# Antibody Fv replacements against a UspA domain-containing protein

The target is an archaeal UspA domain-containing protein: MKKVLVAVDGSEYSERAFEYSFEDAKKLNHKLKILSVVQSTAYGGEILERALKSRVKRAEEFTEKLKKKAEKEGVDVDSKIITGVNVSTEIAKFAEENDYDLIVMGSRGKTELGTIHLGSVSEGVVRRAHCSVLIVR

The starting Fv, numbered sequentially along each chain, is: VH: EVHLVESGGALVKPGGSLKLSCAASGFTISKYSMSWVRQTPDKRLEWVATISRKESRIYYPDSVKGQFTISRDNAKNTLYLQMSSLKSEDTAMYYCSIGERRTMAYWGQGTSVTVSS VL: DVLMTQTPLSLPVSLGDQASISCKSSQSPGNVIIVALREWYLQKPGQSPKLLVYKVALRASGVPDRFSGSGSGTDFTLKISRVEAEDLGTYYCFQHFALSSAFGGGTKLEIK

This is the structural model for those sequences.
Amino acid sequence: MKKVLVAVDGSEYSERAFEYSFEDAKKLNHKLKILSVVQSTAYGGEILERALKSRVKRAEEFTEKLKKKAEKEGVDVDSKIITGVNVSTEIAKFAEENDYDLIVMGSRGKTELGTIHLGSVSEGVVRRAHCSVLIVR
Amino acid sequence: EVHLVESGGALVKPGGSLKLSCAASGFTISKYSMSWVRQTPDKRLEWVATISRKESRIYYPDSVKGQFTISRDNAKNTLYLQMSSLKSEDTAMYYCSIGERRTMAYWGQGTSVTVSS
Amino acid sequence: DVLMTQTPLSLPVSLGDQASISCKSSQSPGNVIIVALREWYLQKPGQSPKLLVYKVALRASGVPDRFSGSGSGTDFTLKISRVEAEDLGTYYCFQHFALSSAFGGGTKLEIK
Repeated sequence: MKKVLVAVDGSEYSERAFEYSFEDAKKLNHKLKILSVVQSTAYGGEILERALKSRVKRAEEFTEKLKKKAEKEGVDVDSKIITGVNVSTEIAKFAEENDYDLIVMGSRGKTELGTIHLGSVSEGVVRRAHCSVLIVR
Repeated sequence: EVHLVESGGALVKPGGSLKLSCAASGFTISKYSMSWVRQTPDKRLEWVATISRKESRIYYPDSVKGQFTISRDNAKNTLYLQMSSLKSEDTAMYYCSIGERRTMAYWGQGTSVTVSS
Repeated sequence: DVLMTQTPLSLPVSLGDQASISCKSSQSPGNVIIVALREWYLQKPGQSPKLLVYKVALRASGVPDRFSGSGSGTDFTLKISRVEAEDLGTYYCFQHFALSSAFGGGTKLEIK
């Protein structure tokens, strides 16, 4: 059974990536996990910690919304929220440590990877990943 | 300083079985995916099997699925390939390989398997 | 399984020439972009294959900058800007995709 990690940040692009992965999981019986990495700082004070907690709570809300959408259609989807200074590093590390076969992400911006337009996070994941990365437009 | 040494290649009759080993030295295999690749007499390369560092993911092409079994023993720093129901088309030089992020950065010298009547 | 079509099968060159080797996979994922693990290997006579390029365009350690990889969609290419004698041998493309992987058929780079 293929293990698929979909990285989401609450944006329209990441939601399209989830929807693609979810439809694939329905058809092909994939094991799907939603990952949200909330960016933190290496150095922080009380104000930055409250801002981080607020962003984590927001991530819990949008990942839970996506999980419920999948459950309504009979697809069991797991989720995980982690914090980290470098978002792309954390996504790639999580995928490798847990032996995922595929990382799925949304498309956001420009890159130097040929004709592909990637945001900075997705470019970083592509450069670091141990497995294939699927970019949904 | 990375050394991979395959062994166990032999002349085998059709229908026979054979177990190949790949001993690693100069490093520990526990953090790497490992693969078997064979080269047929016509020089084509064929990927045969891949196993993840923790054995949680094992991959085969359809051509050998159900016929070959890849395994690893991280404590012995060794990779294995169990082959059964061997056919003449399984005649090849068998290489093991290792690399970060499922690459095949380092290859052994190979062990020869011949399946012939 | 994925079918990899590699061209040309034989590429005769003079030293100092540019060389280009092409690989095409049978898999074409419509409205999505796969940034697959795509690799190039060189096998010199009497030796095991060696990794040249991974992740489409990243050179392996010790590989000269005259080697460059590129590609998009189902197609990817290895270019050698100035062929040297040490570059002669058989080149193989390789593509990882999820649970299926395949080599191309090989390209023999040789002196004409």

All structures and binding outcomes here come from computational prediction, not measurement.

## CDR-L1 and the surrounding loops

The mutant with VH R53K and VL V32F is predicted to bind about as well as the starting Fv, which remains the baseline. VH R53 hydrogen-bonds to the backbone of target E96 and E97 and forms a salt bridge with D99, whereas lysine pairs with E96. VL F32 covers the same target residues as valine, Y20, L134 and V136, so this hydrophobic patch seems to accept a larger side chain.

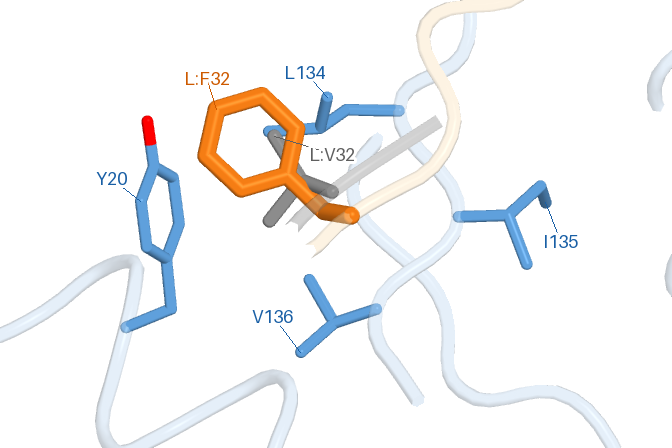
VL V32F beside target Y20, L134, I135 and V136, with the old side chain gray, the new one orange and the target blue. These views use one predicted model apiece and draw its polar contacts as dashes; only those that persist from model to model count as bonds in the text.

Taken together, VL A36P and VL H96N appear to disfavor binding in the prediction and are dropped. Both original residues only graze target S132, and the mutant cannot be placed reliably on the target. Such light contacts do not explain the loss.

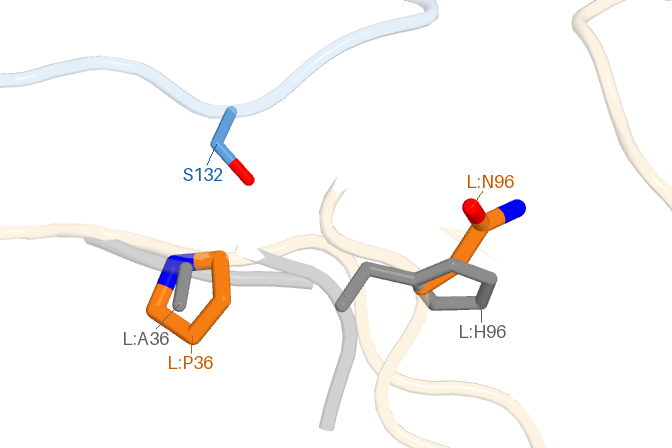
VL H96N and VL A36P near target S132.

Under VH G99L and VL A36P, the modelled interface becomes weaker, and the baseline stands. VH G99 has no lasting target contact, VL A36 just brushes S132, and the mutant's binding mode is uncertain. Both replacements restrict backbone freedom, but recurring in two weaker pairs does not establish the proline as the cause.

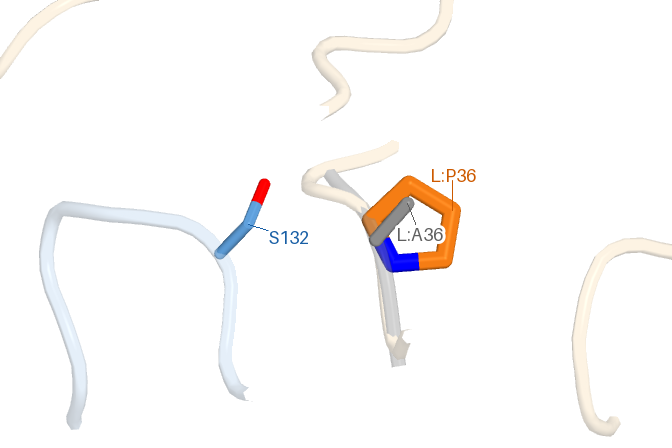
VL A36P near target S132.

Against the baseline, the mutant with VH R53Q and VL K55E is predicted to bind more weakly and is set aside, with no dependable pose. Glutamine removes the charge that pairs with target D99. VL K55 lies against R127 and hydrogen-bonds to the backbone of R127 and A129, and glutamate cannot donate such bonds to carbonyls. Either loss could matter.

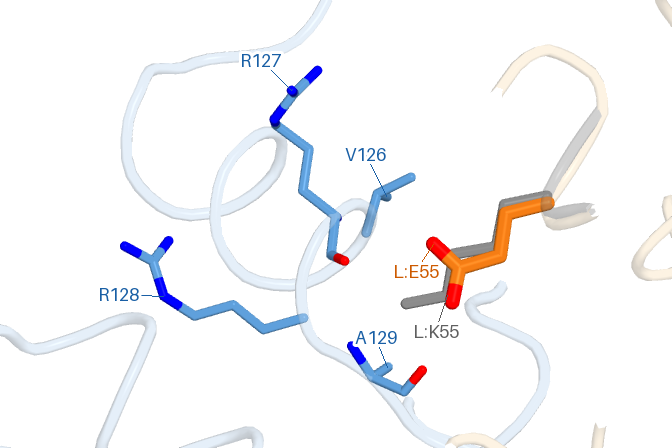
VL K55E, laid onto the baseline pose, with target V126, R127, R128 and A129.

As a pair, VH Y59K and VL I33V appear to disfavor predicted binding and are not kept. VH Y59 rests on target D101 and hydrogen-bonds to it. VL I33 packs against I116 and R137 while its backbone pairs with I135. The mutant's placement is unresolved, but losing the tyrosine ring or trimming the isoleucine could loosen the fit.

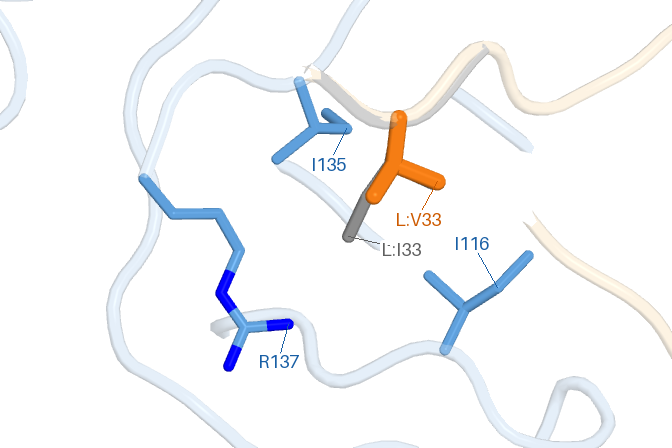
VL I33V with target I116, I135 and R137.

## CDR-L3 and the region around target D101

With VL P29L and VL L99I, the computed interface becomes stronger, and this mutant is the new baseline. VL L29 lightly touches target Y20, where proline had no steady partner. VL I99 keeps the leucine's contact with K2 and adds D101, while VL F97 now packs against L134. The extra packing plausibly helps, though neither replacement is tested alone.

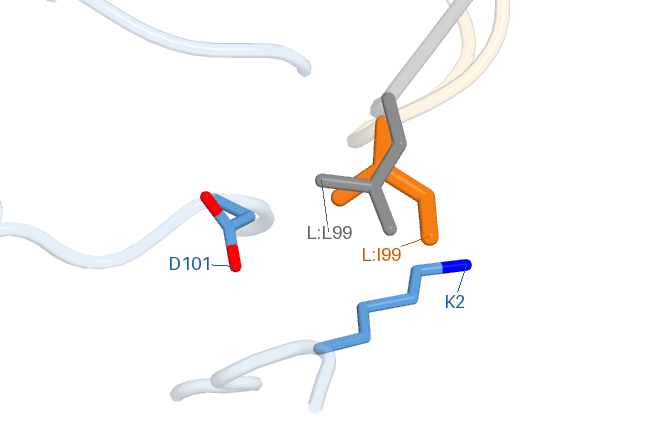
VL L99I with target K2 and D101.

The mutant with VL I99G and VL S100N is expected to bind much like the baseline, which is retained. Glycine gives up the packing on target K2 and D101, and VL position 100 makes no steady contact as either residue. The isoleucine's contacts therefore seem dispensable in this setting.

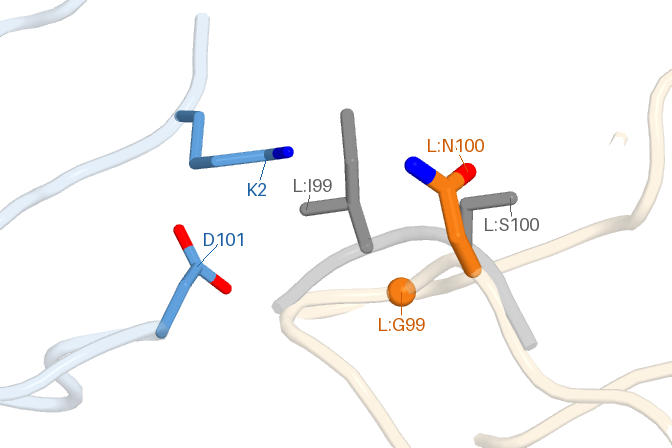
VL I99G and VL S100N with target K2 and D101.

Together, VH R101S and VL I99A appear to disfavor binding in the model, so neither is adopted. VH R101 packs against target H130, VL I99 against K2 and D101, and the mutant has no trustworthy pose. Since the preceding mutant tolerates glycine at VL 99, shortening the arginine is the likelier cause, though it is not isolated.

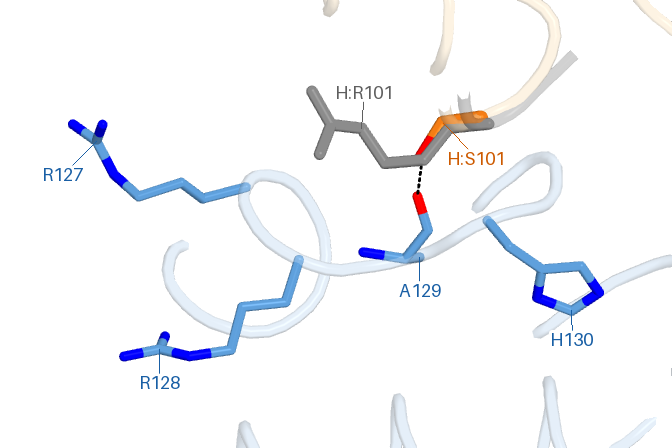
VH R101S with target R127, R128, A129 and H130.

Under VH R57I and VL L37M, the predicted interface becomes far weaker, and both are discarded. VH R57 forms a salt bridge with target D101, hydrogen-bonds to the M1 backbone and lies along K3 and D99. VL L37 packs on C131 and S132. No reliable complex emerges, but isoleucine cannot supply the arginine's polar bonds, which seems a greater disruption than exchanging leucine for methionine.

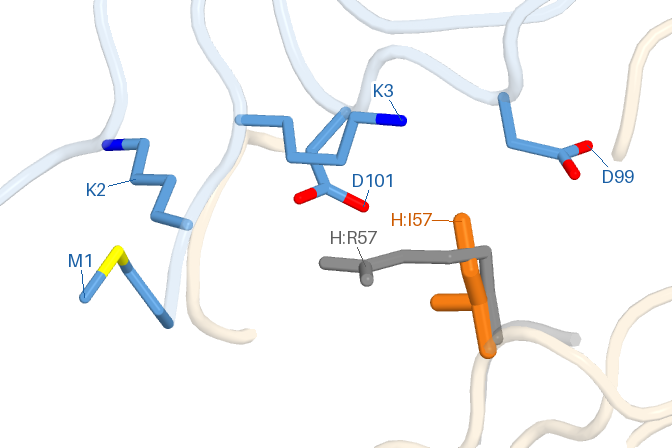
VH R57I, laid onto the baseline pose, with target M1, K2, K3, D99 and D101.

## The VH loops and the target strand at S132

The mutant with VH K54L and VL A36P is predicted to bind more tightly and becomes the baseline. VH L54 skims target E97 and D99, where lysine had no steady contact. VL P36 trades the alanine's packing on V133 for a light touch on S132. Hydrogen bonds appear from VH S52 to D99, from VH R101 to the R128 backbone and from VH R102 to the Y100 backbone. The benefit may thus be indirect, and the proline's effect seems to depend on its context.

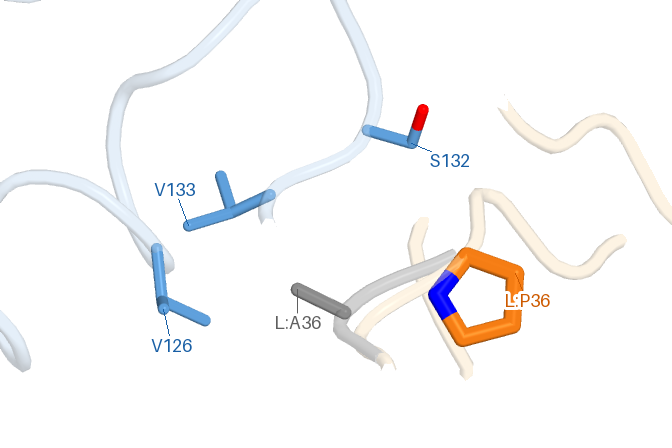
VL A36P with target V126, S132 and V133.

In combination, VH L54M and VH R101I appear to disfavor predicted binding strongly, leaving the baseline unchanged. VH L54 is only marginally in contact, but VH R101 forms a salt bridge with target E96, hydrogen-bonds to the R128 backbone and packs on H130. The mutant cannot be positioned with confidence. As with serine earlier, losing the arginine's reach and charge is a plausible cause.

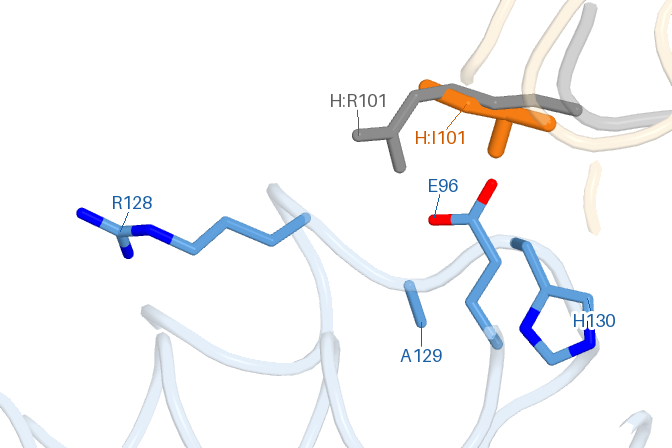
VH R101I with target E96, R128, A129 and H130.

Under VL I34V and VL I99G, the modelled interface becomes weaker, and the pair is dropped. VL position 34 grazes target V133 either way. Glycine loses the packing on D101, and VL F97 loses its contact with L134. Because VL I99G was tolerated earlier, the cost may come from the valine or from the changed background.

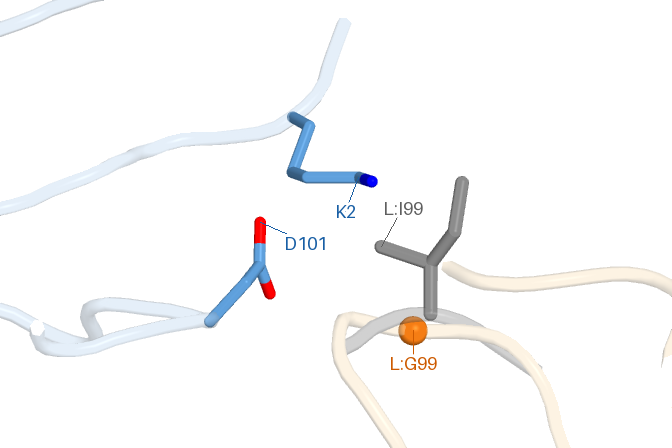
VL I99G with target K2 and D101.

Compared with the baseline, the mutant with VH Y59N and VL A98K is predicted to bind far more weakly and is not carried forward. Its pose is undetermined. Asparagine may be too short to reproduce the tyrosine's packing and hydrogen bond with target D101. VL A98 sits against K2 and hydrogen-bonds through its backbone to S132, so lysine could bring both crowding and charge repulsion.

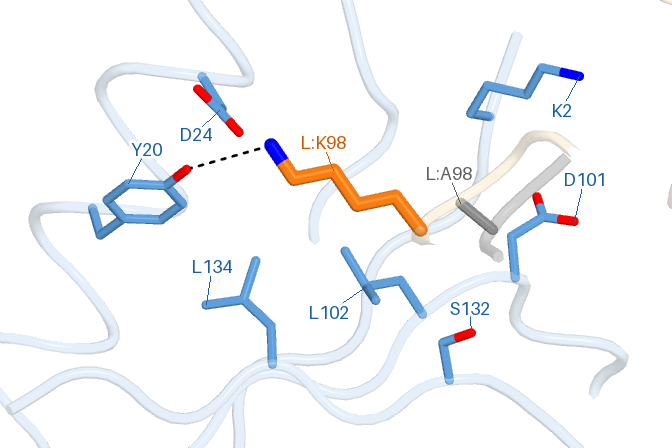
VL A98K with target K2, Y20, D24, D101, L102, S132 and L134.

Taken jointly, VL N31G and VL H96E appear to favor predicted binding strongly, giving a new baseline. Before and after, VL 31 only brushes target R137 and VL 96 only brushes S132. Elsewhere, VH L54 now packs on N98 and D99 and bonds through its backbone to D99. The VH S52 bond to D99, the VH R57 bond to M1 and the VH Y59 packing on D101 are lost. Local contacts do not explain the large gain, which may reflect a shift in how the Fv sits.

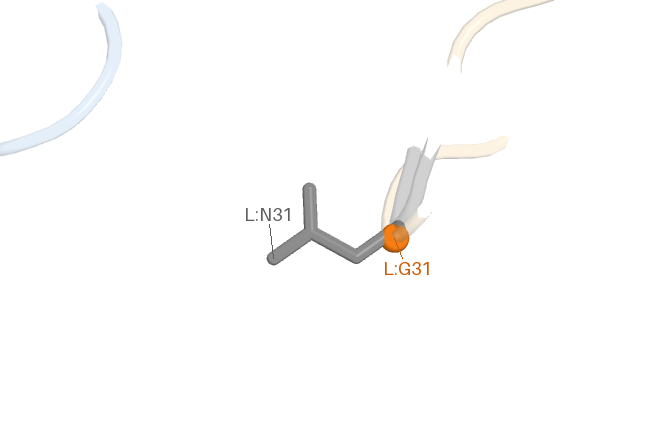
VL N31G, with no target residue close enough to be drawn.

With VH R102N and VL S100N, the computed interface becomes far weaker, and the baseline holds. VH R102 forms salt bridges with target D99 and D101, hydrogen-bonds to the Y100 backbone and packs on D101 and H130. Asparagine keeps only a faint contact with H130. VH R101 also loses its salt bridge with E96, although VH R53 gains one with D99. VL 100 grazes K2 either way and was changed in an earlier neutral pair, so the arginine loss probably dominates.

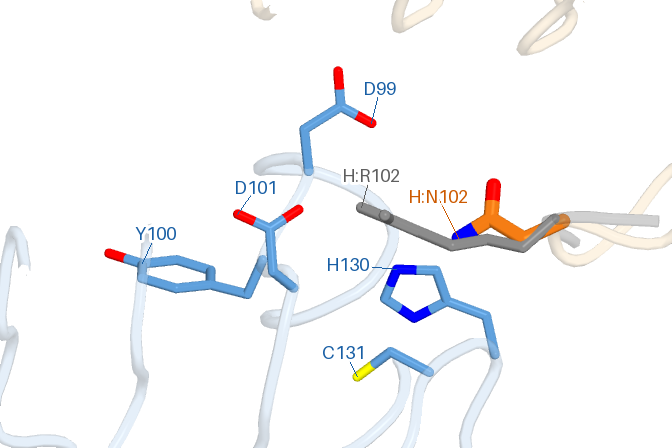
VH R102N with target D99, Y100, D101, H130 and C131.

The mutant with VH S52K and VL V35I is predicted to bind about the same as the baseline and does not displace it. VL I35 preserves the valine's packing on target V126 and V133 and its backbone bond to V133. VH K52 forms salt bridges with D99 and D101, where serine merely grazed D99. However, VH R102 loses its bonds to D99 and Y100, and VH R101 its bond to R128. The lysine may be competing for acidic partners that are already occupied.

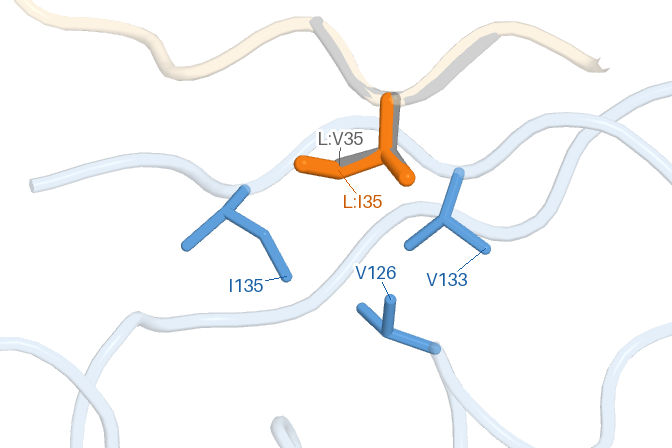
VL V35I with target V126, V133 and I135.

## The whole interface

The best design carries VH K54L with VL P29L, N31G, A36P, H96E and L99I. Its modelled interface is confident, and it is predicted to bind far better than the starting Fv.

Its sequence is: VH: EVHLVESGGALVKPGGSLKLSCAASGFTISKYSMSWVRQTPDKRLEWVATISRLESRIYYPDSVKGQFTISRDNAKNTLYLQMSSLKSEDTAMYYCSIGERRTMAYWGQGTSVTVSS VL: DVLMTQTPLSLPVSLGDQASISCKSSQSLGGVIIVPLREWYLQKPGQSPKLLVYKVALRASGVPDRFSGSGSGTDFTLKISRVEAEDLGTYYCFQEFAISSAFGGGTKLEIK

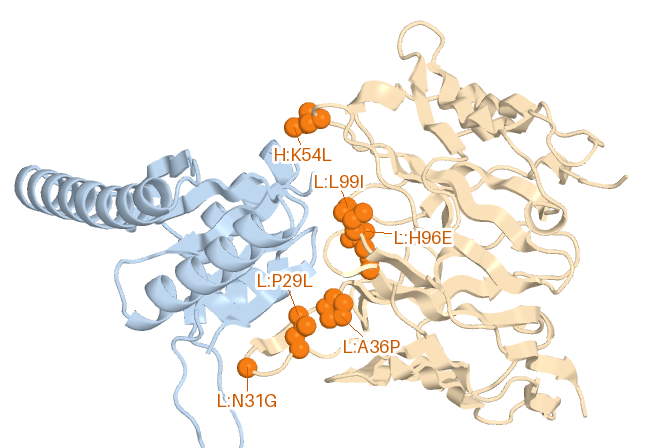
The whole final complex, with the target pale blue, the Fv pale orange and side chains that differ from the start as orange spheres.

The predictions favor long, positively charged side chains at the target's acidic patch. VH R57 and VH R102 pair with D99 and D101, and VH R101 pairs with E96 while packing on H130. VH Y59 adds a hydrogen bond to D101. Nearby backbone groups suit hydrogen-bond donors, with VH R53 at E96 and E97 and VL K55 at V126, R127 and A129. The target's basic K3 and K31 are met by VH E55.

Along the target strand from S132 to V136, the models favor backbone pairing supported by hydrophobic side chains. VL I33 and VL V35 bond to I135 and V133, VL V32 covers Y20, L134 and V136, and VL F97 packs on L102 and L134. VL A98 provides a small residue beside K2, and VL L37 packs on H130 and C131.

The predictions argue against removing the VH arginines at 57, 101 and 102 or the tyrosine at 59, and against glutamate at VL 55 or lysine at VL 98. Extra positive charge at VH 52 and extra bulk at VL 32 or VL 35 show no net benefit. The predicted gains come mostly from positions with little direct contact while the main anchors stay in place. Every mutant combines two replacements, so these single-position preferences remain inferences.